The cyclic nucleotide-binding domain-containing protein from Alphaproteobacteria presents a site of oily and aromatic side chains, spread over helices and strands and mixed with polar groups. The chemical problem is to cover the oily surface without stranding polar atoms away from water.

Target sequence: MEQVHLYKGEVAVMAGTEADHFFLVRHGRLTRVDINDKDSDYAENEMLGITNVLRRQAYRHTYVASLTTTLVKLDQSVITSRLAEQSKSFQALFGNIVGQLDGG

Starting binder, an 80-residue minibinder: NGKEIFIHFVRIVVRAAKEGKIDPKAVVKDIAKLVDSVPPEEVKAIFAEVWKSMSPDAMAKIFVQIILFLMEEEDDKKKD

This is the structural model for those sequences.
Amino acid sequence: MEQVHLYKGEVAVMAGTEADHFFLVRHGRLTRVDINDKDSDYAENEMLGITNVLRRQAYRHTYVASLTTTLVKLDQSVITSRLAEQSKSFQALFGNIVGQLDGG
Amino acid sequence: NGKEIFIHFVRIVVRAAKEGKIDPKAVVKDIAKLVDSVPPEEVKAIFAEVWKSMSPDAMAKIFVQIILFLMEEEDDKKKD
Repeated sequence: MEQVHLYKGEVAVMAGTEADHFFLVRHGRLTRVDINDKDSDYAENEMLGITNVLRRQAYRHTYVASLTTTLVKLDQSVITSRLAEQSKSFQALFGNIVGQLDGG
Repeated sequence: NGKEIFIHFVRIVVRAAKEGKIDPKAVVKDIAKLVDSVPPEEVKAIFAEVWKSMSPDAMAKIFVQIILFLMEEEDDKKKD
């Protein structure tokens, strides 16, 4: 699993770039640069890019580390592969969660 | 019955995920086992029942827990 380490002020993702990966915050915090609203932040055990990656859409906002941050960089194809190993009922559960998160 | 047990368990996992107090590996592993007692076509209806009280933030936390479960299962398989 690839990890990304960011110092305070470093960019995690830029608005308008292709959303190829999920980013799980293992430690630290990501802050949206164009708004002063902590509800838009990603803290530990939260994941950036869920809807963007699932919908194959660009990131809509730029996020920077607001303190020293460690991200796990996750490829959608690895997740899809492991999901296929689960029961059909589990796959249905996951699909319903995904559907609710991305609207479609 | 298995359907009611599954619903109850999912509510527990959602609450614990919000509080950050559980071992996600153990809890999601139990969900994976229990969901098998529910036919795939019924999972949507059960999910809708639980869903009414959940925020998008809580749903994202469940997604993360499932991802961690899927990644942890790979590590176990490499011990052959």

Nothing here is measured in a lab: every structure and every outcome comes from computation. Each mutant is made from, and compared with, the best binder so far, called the working design. Mutations are always in the binder.

## Mutant 1

Q: W51, in helix 3, rests against target I97 and Q100, and F69, in helix 4, against target F90. What do W51K and F69Y do?

A: The pair is predicted to be neutral, so the working design stands. K51 gives up target I97 but hydrogen-bonds to Q100, while Y69 stays on F90. The new polar contact may offset the lost packing.

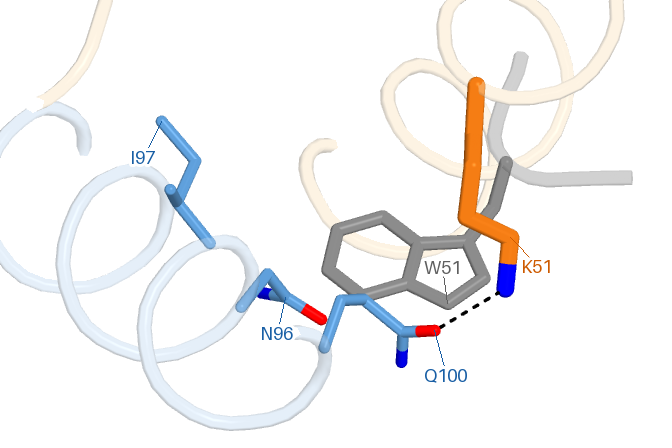
W51K beside target N96, I97 and Q100, with the old side chain gray, the new one orange and target residues blue. Throughout, dashed lines are the polar contacts of just the one model drawn; some don't hold up in repeat predictions, and the text doesn't count them.

## Mutant 2

Q: In helix 4, F63 touches target F22, M47, I50, F94, I97 and L101, and I67 touches M47, I79 and F94. How do F63T and I67M fare?

A: Predicted affinity rises, and both mutations enter the working design. T63 keeps target I50, F94 and L101, while M67 adds F22 and I50 to the contacts at its position. Binder W51 gains target L93 and a hydrogen bond to N96. Flexible methionine plausibly fills space vacated by the ring, though neither mutation is tested alone.

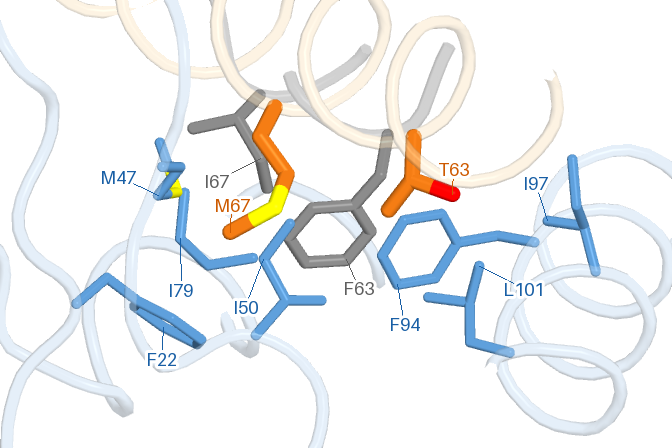
F63T and I67M among target F22, M47, I50, I79, F94, I97 and L101.

## Mutant 3

Q: Helix 4 places M59 on target I97 and Q100, and L68 on target L24. What follows from M59F and L68F?

A: The pair is predicted to be strongly deleterious and is dropped. F59 adds target L101 and F68 stays on L24, but binder W51 loses target L93. A rigid ring at 59 may disturb the nearby tryptophan.

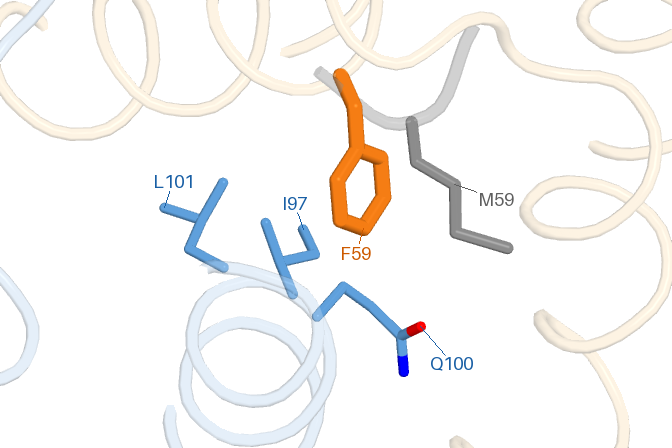
M59F near target I97, Q100 and L101, with the old binder overlaid on the new pose.

## Mutant 4

Q: K44, in helix 3, leans on target N96, and L70, in helix 4, on target R82, L83 and Q86. What happens with K44S and L70Q?

A: Predicted affinity falls sharply. The mutant has no reliable placement on the target, so its contacts cannot be read. A polar amide may be a poor substitute for leucine beside target L83, but K44S could also contribute.

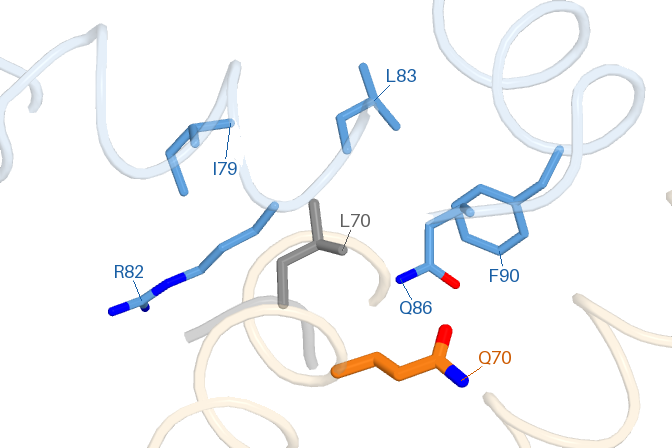
L70Q near target I79, R82, L83, Q86 and F90, with the mutant overlaid on the earlier design's pose.

## Mutant 5

Q: Loop residue P39 grazes target S89, while V43, in helix 3, sits on target S89, A92 and L93. What about P39Y with V43P?

A: The change is predicted to be highly deleterious, and no trustworthy bound arrangement emerges. Proline lacks a backbone NH and may distort helix 3, while losing P39 could loosen the preceding loop.

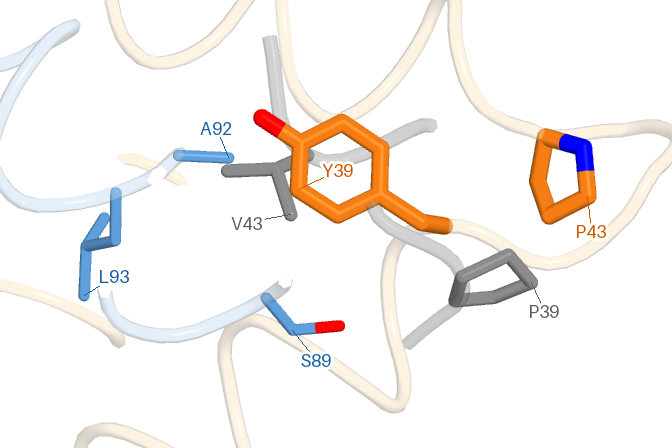
V43P and P39Y near target S89, A92 and L93, with the mutant overlaid on the earlier design's pose.

## Mutant 6

Q: In helix 4, A60 hardly reaches target L101, and L68 lies on target L24. What do A60E and L68F bring?

A: They are predicted to be beneficial and join the working design. E60 now rests on target L101, and F68 spans L24 and M47. Both longer side chains probably extend the covered surface. Since L68F fits here, M59F becomes the likelier problem in mutant 3.

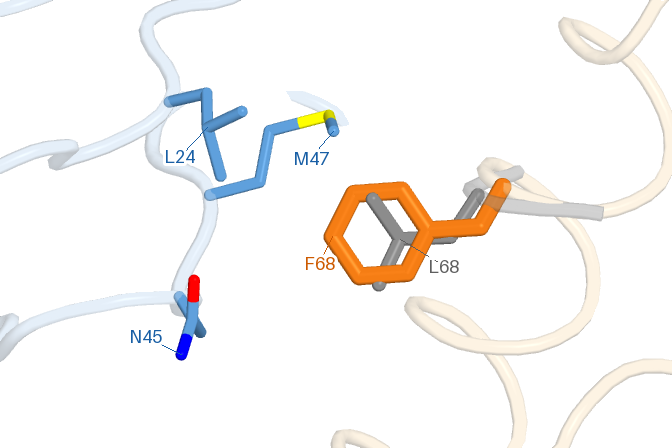
L68F beside target L24, N45 and M47.

## Mutant 7

Q: V35, in helix 2, meets target S89, F90 and L93, and M71, in helix 4, meets target L74 and V78. How do V35T and M71I perform?

A: Predicted affinity falls steeply. T35 keeps its neighbours and gains a backbone hydrogen bond to target S89, while I71 trades L74 and V78 for I79. A hydroxyl among oily groups, or the shorter reach of isoleucine, could be the cost.

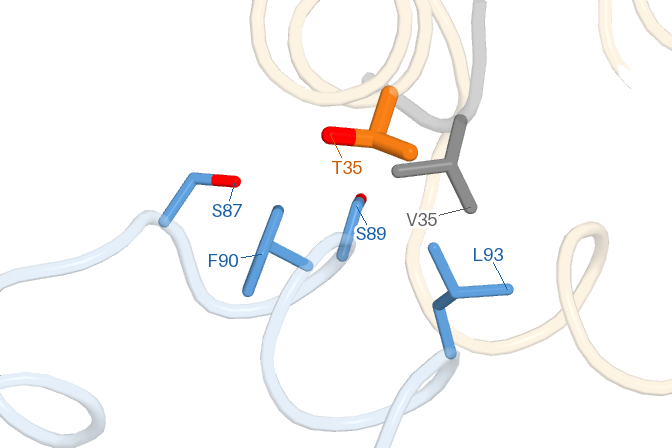
V35T beside target S87, S89, F90 and L93.

## Mutant 8

Q: P39 lightly brushes target S89, and F47, in helix 3, covers target L93. What is the effect of P39T and F47T?

A: The pair is predicted to be deleterious. T39 remains peripheral, and T47 leaves target L93 to hydrogen-bond with N96. Binder W51 loses its own bond to that asparagine, so the exchange may not repay the missing ring.

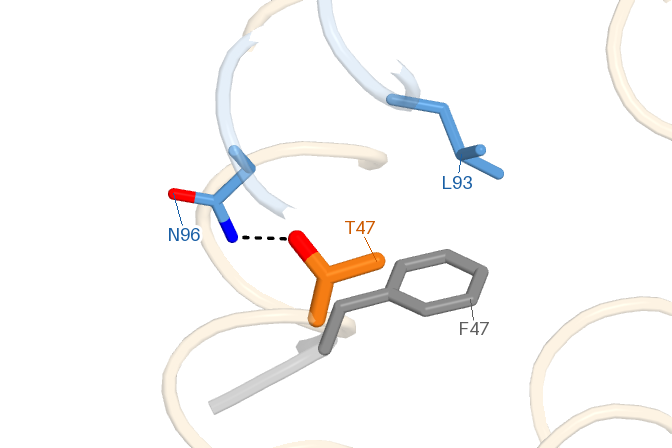
F47T near target L93 and N96.

## Mutant 9

Q: The backbone of loop residue V38 hydrogen-bonds to target S89, and M71 touches target L74 and V78. What comes of V38L and M71I?

A: Predicted affinity falls a long way. L38 keeps the bond, but binder V43 loses target S89 and A92, perhaps because leucine shifts the loop. As in mutant 7, I71 moves off target V78 and onto I79.

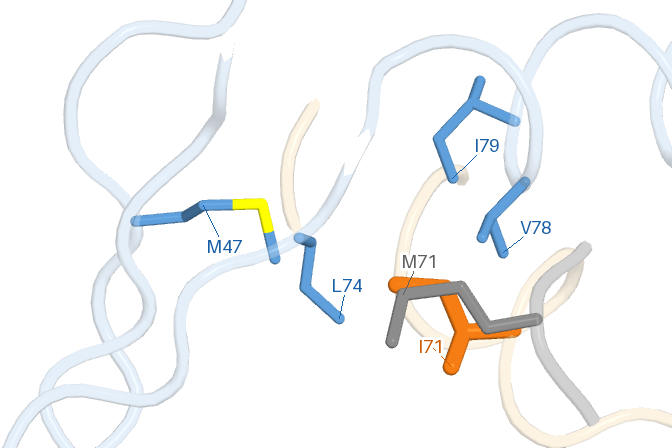
M71I among target M47, L74, V78 and I79.

## Mutant 10

Q: F47 lies against target L93, and F69 against target F90. Where do F47T and F69W lead?

A: This mutant is predicted to be strongly deleterious. T47 scarcely reaches target L93 or N96, although W69 keeps F90 and adds Q86. Both F47T mutants also lose the bond from binder W51 to target N96, suggesting that F47 helps position the tryptophan.

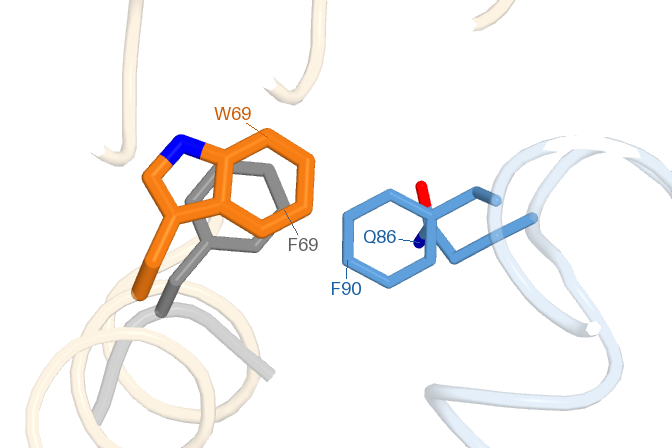
F69W beside target Q86 and F90.

## Mutant 11

Q: V38 bonds through its backbone to target S89, and K44 now only skims target N96. What do V38L and K44N do?

A: Predicted affinity falls markedly. The backbone bond survives, and N44 only brushes target A92 and N96. As in mutant 9, binder V35 loses target L93 and binder V43 loses target A92, hinting that the larger leucine unsettles this corner.

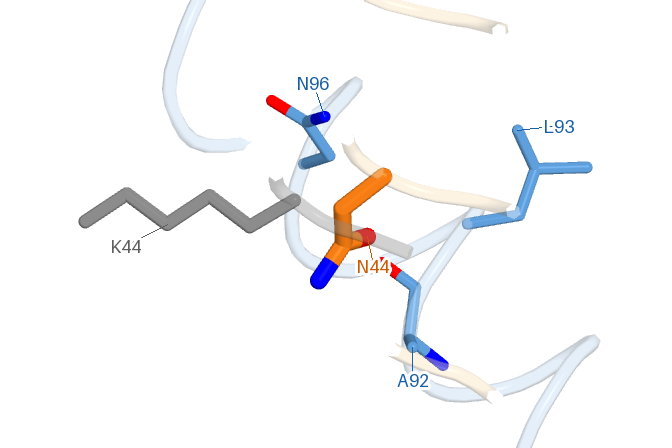
K44N near target A92, L93 and N96.

## Mutant 12

Q: P39 sits at the fringe of target S89, and M59 rests on target I97 and Q100. How do P39T and M59F fare together?

A: They are predicted to be highly deleterious. Both new side chains keep the old partners, but binder F47 slips off target L93 and binder W51 loses its bond to target N96. Crowding by F59 would fit mutant 3 too, although P39T may share the cost.

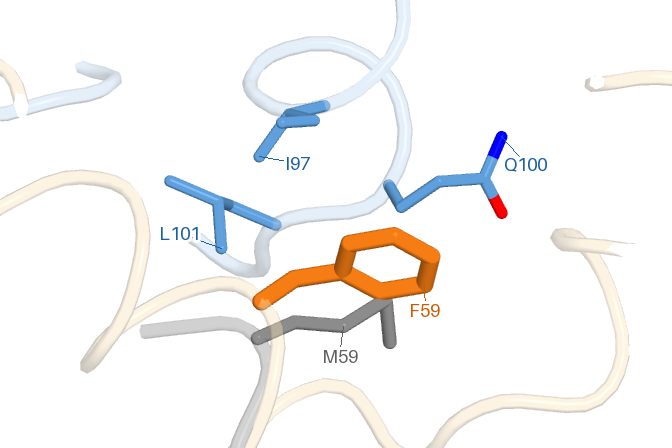
M59F beside target I97, Q100 and L101.

## Mutant 13

Q: V35 contacts target S89, F90 and L93, while M67 nestles among target F22, M47, I50, I79 and F94. What happens with V35T and M67V?

A: Predicted affinity falls sharply. Both positions keep their partners, and T35 again bonds to target S89 through its backbone, so their contacts do not explain the drop. Valine may fill the pocket less snugly, or the threonine hydroxyl may be poorly accommodated.

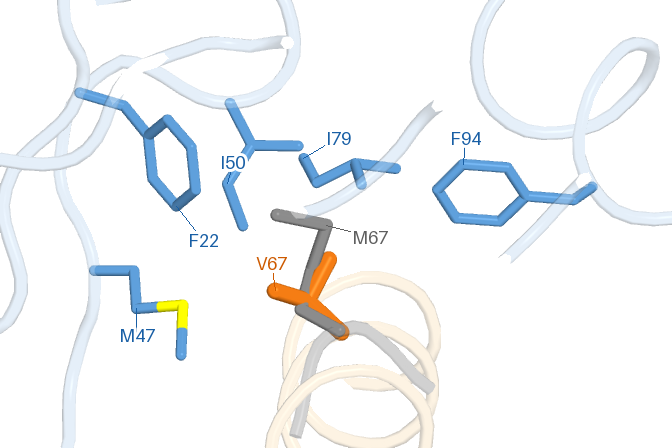
M67V among target F22, M47, I50, I79 and F94.

## Mutant 14

Q: E60 lies on target L101, and loop residue E74 just reaches target R82. What results from E60L and E74A?

A: The pair is predicted to be very deleterious. L60 adds target I50, which binder T63 loses, and A74 settles against target R82. Removing two negative charges may matter, but the contacts give no clear cause.

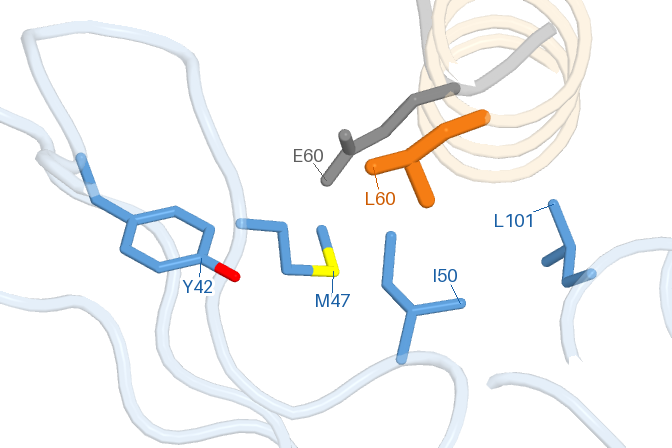
E60L near target Y42, M47, I50 and L101.

## Mutant 15

Q: P40, in helix 3, rests on target K88 and S89, and loop residue E73 grazes target R82. What about P40W and E73Q?

A: Predicted affinity falls steeply, and the mutant cannot be placed with confidence. Proline suits the start of a helix, and tryptophan may be too bulky here, though E73Q is not ruled out.

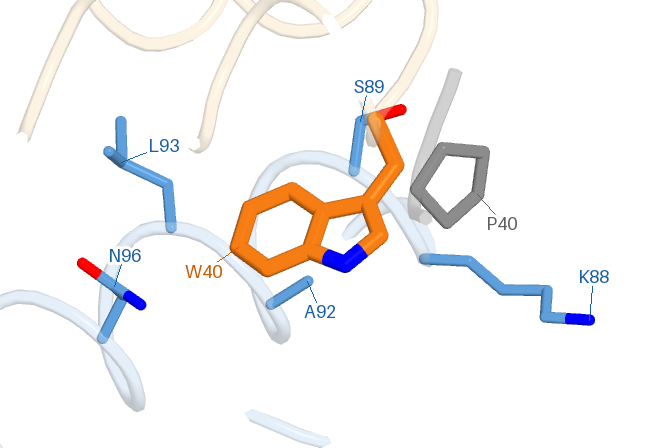
P40W near target K88, S89, A92, L93 and N96.

## Mutant 16

Q: E60 touches target L101, and loop residue E72 makes a backbone hydrogen bond to target R82. What do E60S and E72D change?

A: The mutant is predicted to be deleterious. S60 hardly reaches target L101, and D72 has no stable target contact. Lost reach at 60 and the lost bond at 72 could both contribute.

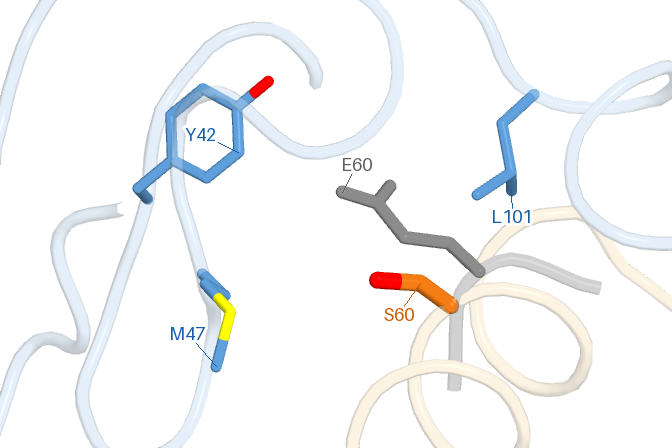
E60S near target Y42, M47 and L101.

## What this target wants

The best design overall is mutant 6, carrying A60E, F63T, I67M and L68F. Its modelled interface is confident, and its predicted affinity is far above that of the start.

Final sequence: NGKEIFIHFVRIVVRAAKEGKIDPKAVVKDIAKLVDSVPPEEVKAIFAEVWKSMSPDAMEKITVQIMFFLMEEEDDKKKD

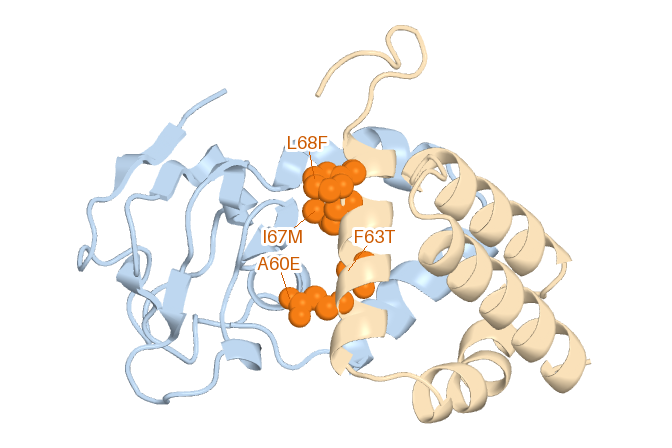
The whole final complex, with the target pale blue, the binder pale orange and side chains that differ from the start as orange spheres.

The predictions favor a largely oily helix 4. Small T63 pairs with flexible M67, which reaches target F22, M47, I50, I79 and F94. F68 covers target L24 and M47, L70 meets L83 and F94, and unbranched M71 reaches L74 and V78. At the other end, they favor methionine at 59 and glutamate at 60, beside target I97 and L101.

Along the target's helix from K88 to Q100, they favor compact valines at binder 35, 38 and 43, prolines at 39 and 40, and an aromatic ring at 47. Hydrogen bonds run from binder D36, V38, W51 and E72 to target S87, S89, N96 and R82, respectively.

The predictions disfavor polar replacements at 35, 47 and 70, extra bulk at 38, 40 and 59, shorter branched side chains at 67 and 71, and proline at 43. Because all mutations come in pairs, each preference is an inference, best supported where a mutation behaves similarly with different partners.